Designing a minibinder against V-type ATP synthase subunit F

The target was V-type ATP synthase subunit F from Candidatus Methanosuratincola.

Target sequence: MKIFFVGSPQLADGYKIAGVDPIAVATEDDFLQALQSLASNEEAGIVLMDSDYASAVKGKVEKLKIRSKLPVFIEVPGRKTGAAVDLKAMISRIMGVNV

Starting binder: NDDDDSDLKEVILIALIILVIILPIKKYAKNKKDDKKAKKLLKFAKDLDKKRHKKFDKIFEKSGDKSALKLYKTLRKAIQQ

Modelled complex:
């Protein structure tokens, strides 16, 4: 079972260093195709989605997130959204504390 | 490799995102305790944390970013519960 990241090449390189399997995409169409392929991949446990791409195709991404089976699709901050600000919000929401 | 500090900060943020994600995965798997796939996901989350523990310790200690190190230690404690 693996954790994948689908998004910009720059972030994909960073996720690779952190031990995540990167899938670098350049277009919204490639982003969706990668997510659909991972949805049927039995080795995929977690799929991290670049929020910059996910926001552009939000309707189809929401259908993937509603699924009750693996993999779990999670949006992560993209290059445009300012990762540090989104990270504090994620930590506060998950841990129930202000950081 | 123009700037090691810039690359290190990006890896730190990504490491924090990974750790933050492990917590809801563990909660999801506990809520689905009778599901065979949920048991596999829980084991995967525990193995993921264990395999990355030493690598992330080194990254955060070398960073010199006290705020990032504090967040990392807080997340590490929460994951171990």
């Amino acid at each position: 079972m693996k954790i994948f990241f689908v998004g910009s090449p720059q972030l994909a390189d960073g996720y690779k260093i952190a031990g995540v399997d990167p899938i670098a995409v350049a277009t919204e169409d490639d982003f969706l195709q990668a997510l659909q392929s991972l949805a049927s991949n039995e080795e995929a446990g977690i799929v991290l989605m670049d929020s910059d791409y996910a926001s552009a195709v939000k309707g189809k991404v929401e259908k993937l997130k509603i699924r009750s089976k693996l993999p779990v699709f999670i949006e992560v901050p993209g290059r445009k959204t300012g990762a540090a600000v989104d990270l504090k919000a994620m930590i506060s929401r998950i841990m129930g504390v202000n950081v | 490799n123009d700037d090691d500090d810039s690359d290190l900060k990006e890896v730190i943020l990504i490491a924090l995102i990974i750790l933050v994600i492990i917590l809801p995965i563990k909660k999801y798997a506990k809520n689905k305790k009778d599901d065979k796939k949920a048991k596999k996901l829980l084991k995967f989350a525990k193995d993921l944390d264990k395999k990355r523990h030493k690598k992330f310790d080194k990254i955060f200690e070398k960073s010199g970013d006290k705020s990032a190190l504090k967040l990392y230690k807080t997340l590490r404690k929460a994951i171990q519960q």

All structures and binding changes described here were computed, not measured.

Round 1 tested Leu23→Phe + Thr74→Asn, and predicted affinity stayed about level. The starting binder had no reliable placement on the target. In the variant, Phe23 in the first helix rested on target Met95, while Asn74 in the third found no steady partner. Neither edit was kept.

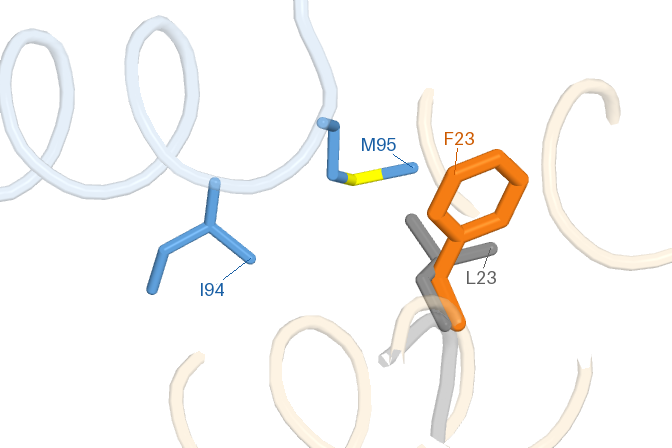
Leu23→Phe beside target Ile94 and Met95, with the old side chain gray, the new one orange and target residues blue. Dashes in these pictures mark polar contacts in a single prediction; only those that persist from model to model count as bonds in the text.

Round 2 modelled Val11→Ile + Ile14→Trp, which appeared to impair binding. Neither the starting binder nor this first-helix variant docked convincingly, so contacts could not explain the decline. The pair was dropped.

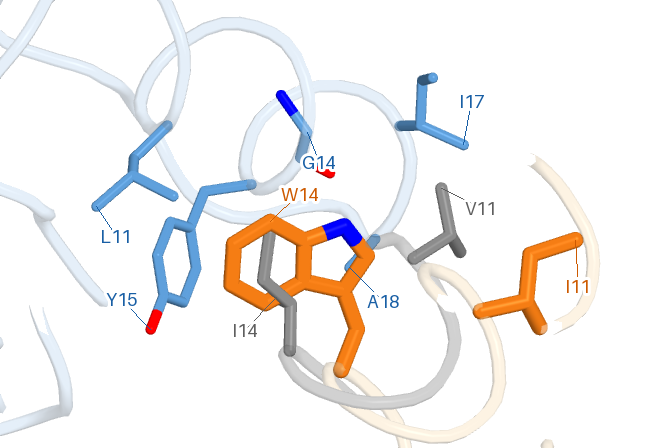
Val11→Ile + Ile14→Trp near target Leu11, Gly14, Tyr15, Ile17 and Ala18.

Introducing Val11→Phe in round 3 left predicted affinity much as it was. The ring lay against target Ile17 and Ala18, but this hydrophobic contact brought no clear benefit, and the starting binder remained the best design so far.

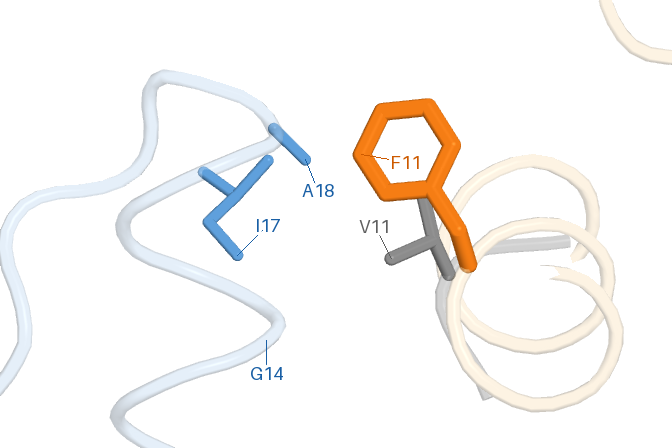
Val11→Phe with target Gly14, Ile17 and Ala18.

Round 4 examined Pro24→Glu, and the prediction was a large gain in binding. The binder now had a credible placement, with Glu24 against target Ile94. Proline lacks the backbone NH needed for helical hydrogen bonding, so removing it probably let the first helix sit properly on the target. The edit was carried forward.

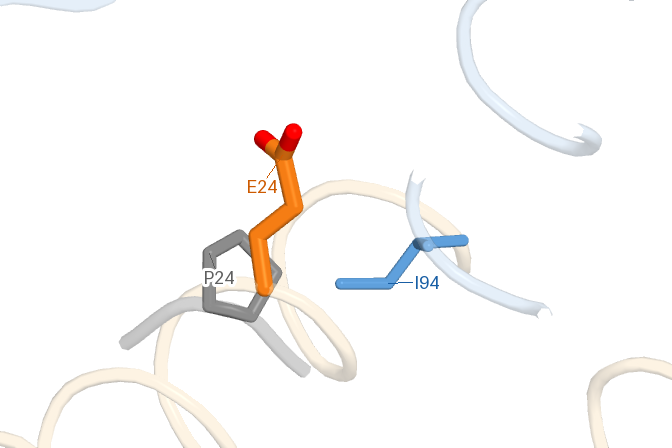
Pro24→Glu next to target Ile94.

In round 5 the binder was changed by Ile17→Val + Val20→Ile, and weaker predicted binding followed. Shortening binder residue 17 preserved its contact with target Val76 but lost Pro77. Binder Ile20 added target Leu87 and Ile94 to the Met90 and Ile91 that valine had touched. Wider contact there did not guarantee a better fit, though either edit could have caused the decline. Both were discarded.

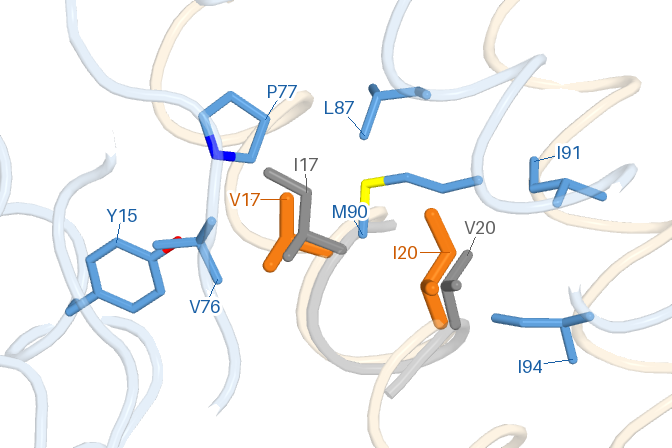
Ile17→Val + Val20→Ile among target Val76, Pro77, Leu87, Met90, Ile91 and Ile94.

For Glu24→Leu, in round 6, computed affinity was essentially flat. Leucine met target Ile94 just as glutamate had, suggesting that the earlier gain owed more to losing proline than to acquiring a charge. Glu24 stayed.

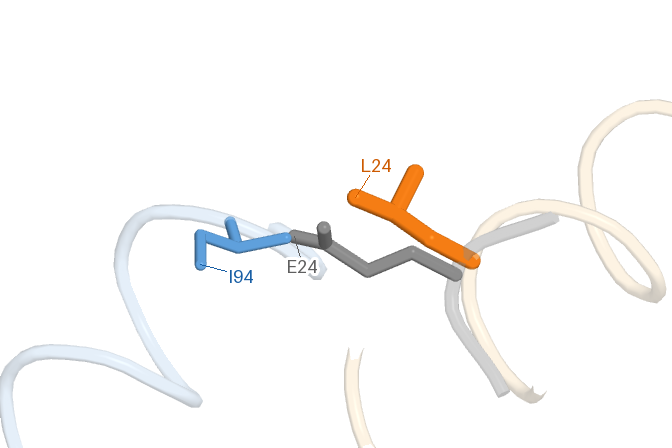
Glu24→Leu beside target Ile94.

Round 7 modelled Glu10→Asn + Leu23→Phe, which appeared to leave binding unaffected. Binder residue 10 lost its hold on target Leu11, while Phe23 took over leucine's contact with target Ile94. Contacts gained elsewhere, including binder Lys40 with target Leu70, yielded no net advantage, and the pair was set aside.

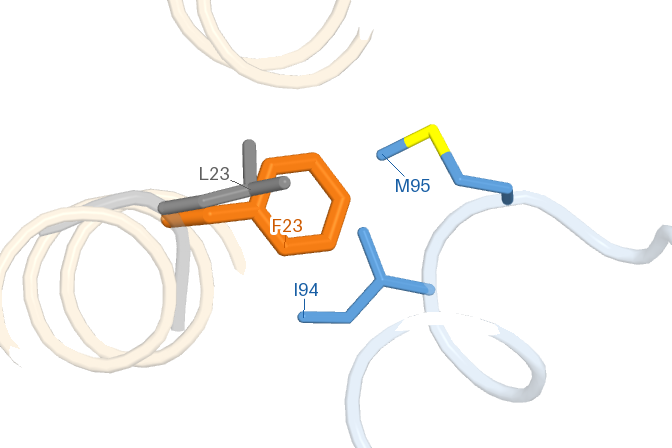
Leu23→Phe with target Ile94 and Met95.

Introducing Lys55→Asp in round 8 lowered predicted affinity. From the second helix, Lys55 had lain against target Ile17 and hydrogen-bonded to its backbone. Aspartate is short and cannot donate to a backbone carbonyl, which plausibly explains why both interactions vanished. Binder Leu41 also lost target Leu70 and Val72. Lysine was retained.

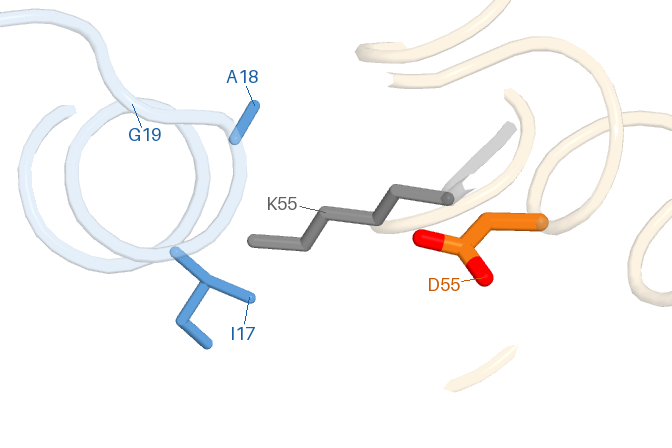
Lys55→Asp near target Ile17, Ala18 and Gly19.

Round 9 examined Arg52→Val, and the prediction was reduced binding. Arg52, also in the second helix, had hydrogen-bonded to the backbone of target Ala18 and Gly19, where a helix gives way to a loop. Valine only grazed Ala18. Such helix ends expose carbonyl oxygens, so losing the donor was the likely cost. The edit was rejected.

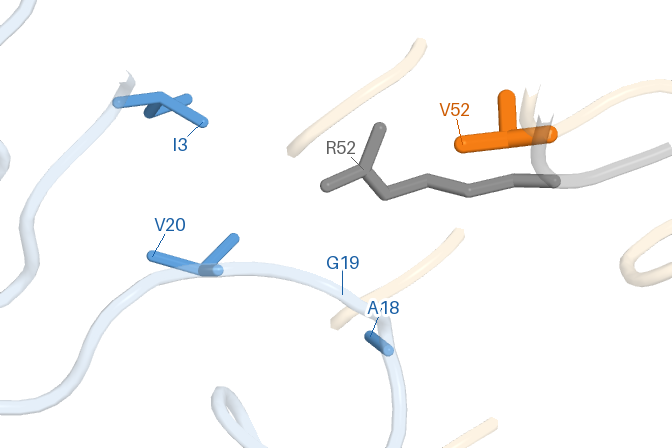
Arg52→Val with target Ile3, Ala18, Gly19 and Val20.

In round 10 the binder was changed by Leu16→Ile + Phe56→Trp, and predicted binding fell. Binder residue 16 shifted from target Leu87 to Ile91, and Trp56 scarcely reached target Ala18, on which phenylalanine had rested. Contacts with target Met90, Ile94 and Met95 were lost elsewhere, suggesting that the altered shapes disturbed the seating along that helix. Neither edit was kept.

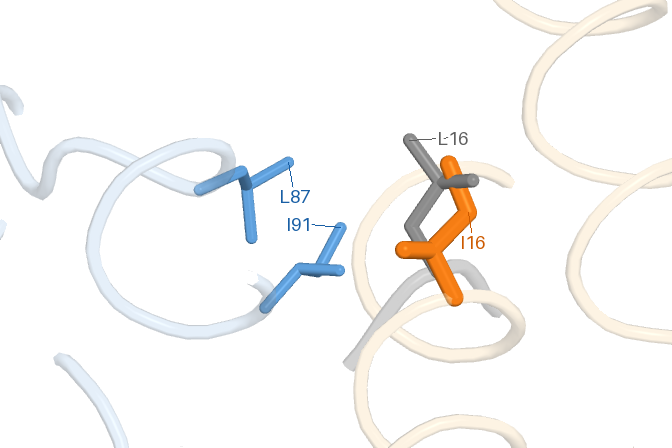
Leu16→Ile beside target Leu87 and Ile91.

With Phe44→Leu + Ser67→Glu, in round 11, computed affinity went up. Leu44 in the second helix preserved phenylalanine's contacts with target Met1, Lys2, Gly45 and Ile46 but gave up Ile3, and binder Lys40 reached target Leu70. Binder residue 67 made no steady contact before or after. Leucine may have fitted the sheet edge more comfortably, but the two effects could not be separated. Both edits entered the best design so far.

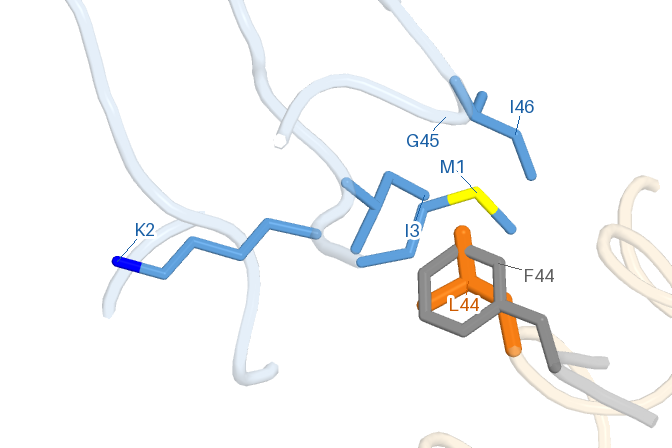
Phe44→Leu against target Met1, Lys2, Ile3, Gly45 and Ile46.

Round 12 modelled Ile14→Val + Glu24→Gln, which appeared to make little difference to binding. Val14 still touched target Gly14 and Tyr15, and Gln24 still touched target Ile94. These conservative replacements apparently did the same work as the originals and were not adopted.

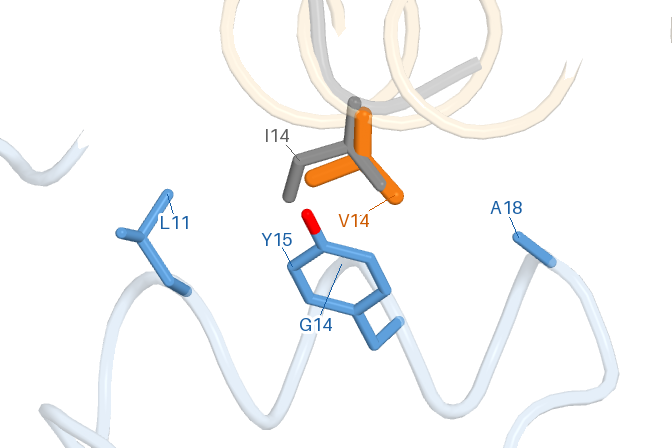
Ile14→Val near target Leu11, Gly14, Tyr15 and Ala18.

Introducing Arg52→Asn in round 13 raised predicted affinity. Asparagine gave up the contact with target Gly19 but kept the hydrogen bond to the Ala18 backbone, which valine had been unable to make. A short donor may have supplied this bond with less flexibility to sacrifice than arginine. Binder Lys27 also reached target Ile94. The edit was carried forward.

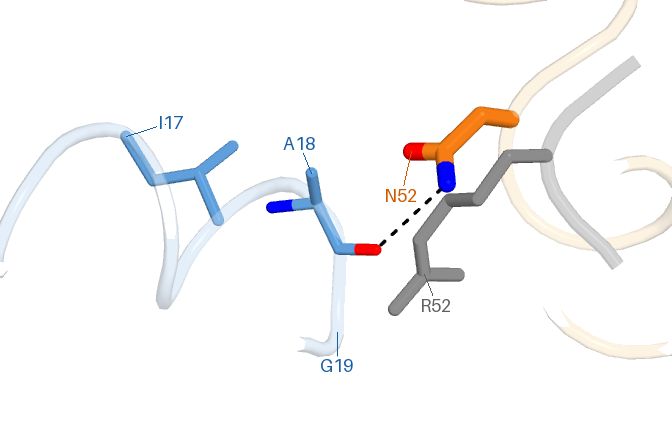
Arg52→Asn with target Ile17, Ala18 and Gly19.

Round 14 examined Leu48→His, and the prediction was no real change in binding. Binder Leu48 had only brushed the target, whereas histidine lay against target Ile3 and hydrogen-bonded to the backbone of Ala18 and Gly19. Binder Asn52 lost its own bond to Ala18, however, so one donor seemed merely to replace another. Leucine stayed.

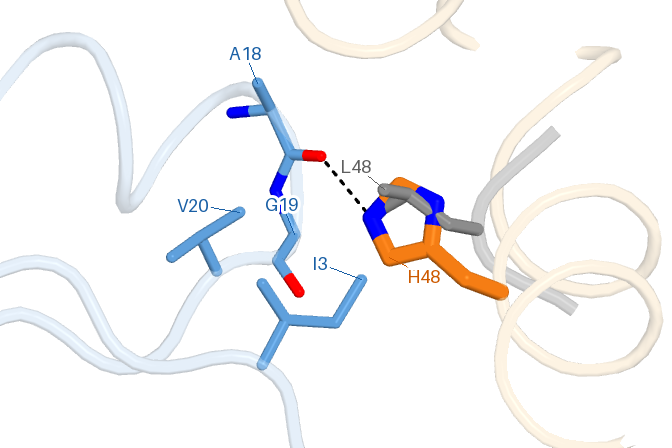
Leu48→His among target Ile3, Ala18, Gly19 and Val20.

In round 15 the binder was changed by Val20→Phe + Leu44→Tyr, and predicted binding dropped sharply. Phe20 added target Ile94 to valine's contacts with Met90 and Ile91, but Tyr44 lost target Ile46, as did binder Leu41. The rings may have held the binder away from its previous seat, although neither could be blamed alone. Both were discarded.

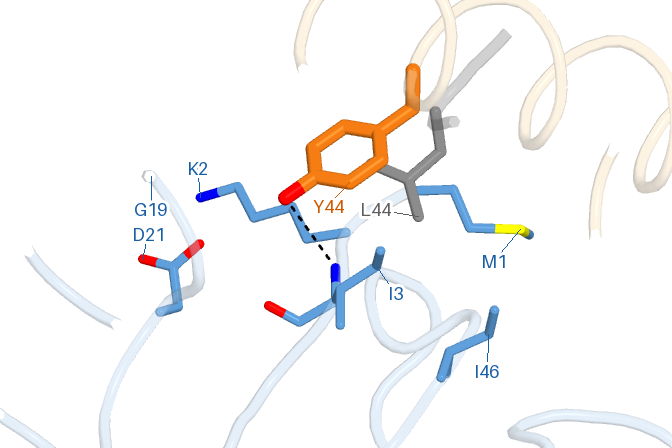
Leu44→Tyr near target Met1, Lys2, Ile3 and Ile46.

For Val20→Arg + Glu24→Asp, in round 16, computed affinity held roughly steady. Arg20 exchanged valine's contacts with target Met90 and Ile91 for a position near the like-charged target Arg93. The shorter Asp24 lost both Ile94 and the salt bridge that Glu24 had by then formed with Arg93. These changes looked unfavorable and did not explain the level result. The pair was not kept.

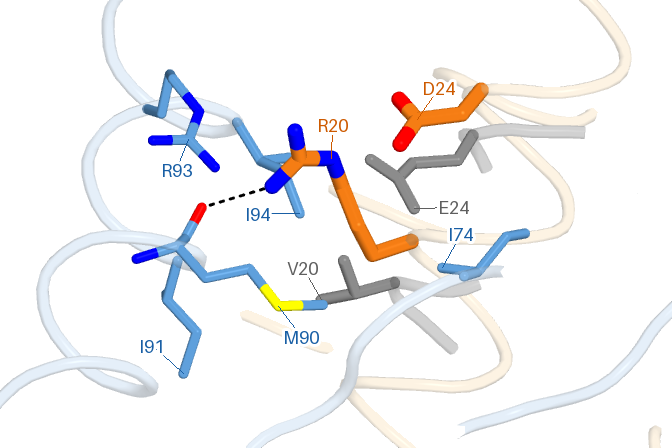
Val20→Arg + Glu24→Asp with target Met90, Ile91, Arg93 and Ile94.

Round 17 modelled Asp7→Phe + Leu13→Lys, which appeared to enhance binding. Binder Asp7 had lacked a steady partner, whereas Phe7 covered target Asp13, Gly14 and Ile17. Lys13 maintained leucine's contact with target Leu87, presumably through its hydrocarbon stem. The ring plausibly extended the first helix's hydrophobic footprint, but neither edit was tested alone. Both were kept.

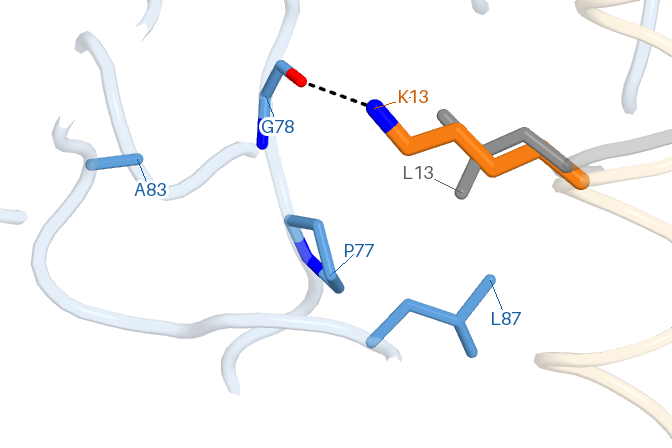
Leu13→Lys near target Pro77, Gly78, Ala83 and Leu87.

The best design overall therefore carried Asp7→Phe + Leu13→Lys + Pro24→Glu + Phe44→Leu + Arg52→Asn + Ser67→Glu. It had a confidently modelled interface and was predicted to bind far better than the starting binder.

Final binder: NDDDDSFLKEVIKIALIILVIILEIKKYAKNKKDDKKAKKLLKLAKDLDKKNHKKFDKIFEKSGDKEALKLYKTLRKAIQQ

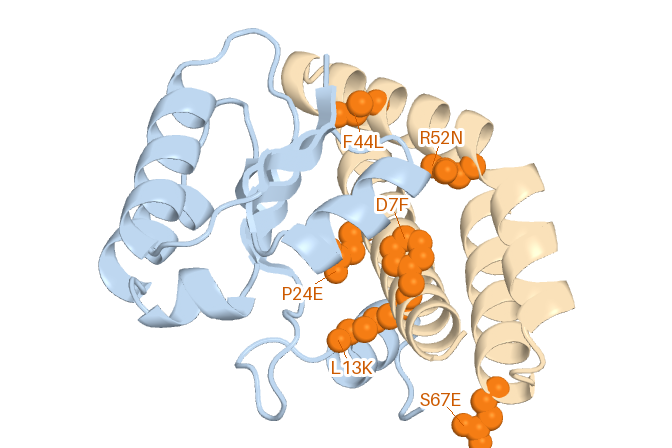
The final complex, with the target pale blue, the binder pale orange and side chains that differ from the start shown as orange spheres.

For this target, the predictions favored a proline-free first helix presenting a broad hydrophobic face. Binder Phe7, Ile14 and Ile18 covered the target helix bearing Gly14 and Tyr15, while binder Ile17 met target Val76 and Pro77. Binder Leu16, Val20 and Leu23 followed target Leu87, Met90, Ile91 and Ile94, and the third helix added Leu75 and Ala78 against target Met95. Binder Glu10 and Glu24 paired with target Arg79 and Arg93, although position 24 also tolerated uncharged residues.

On the second helix, the favored design placed leucines at 41 and 44 against the target's sheet around Ile46, and hydrogen-bond donors, Asn52 and Lys55, against the backbone of target Ala18 and Ile17. The predictions argued against proline at binder position 24, valine at 52 and aspartate at 55, and against aromatic rings at 20 and 44 together. Additional contacts alone were a poor guide to predicted improvement.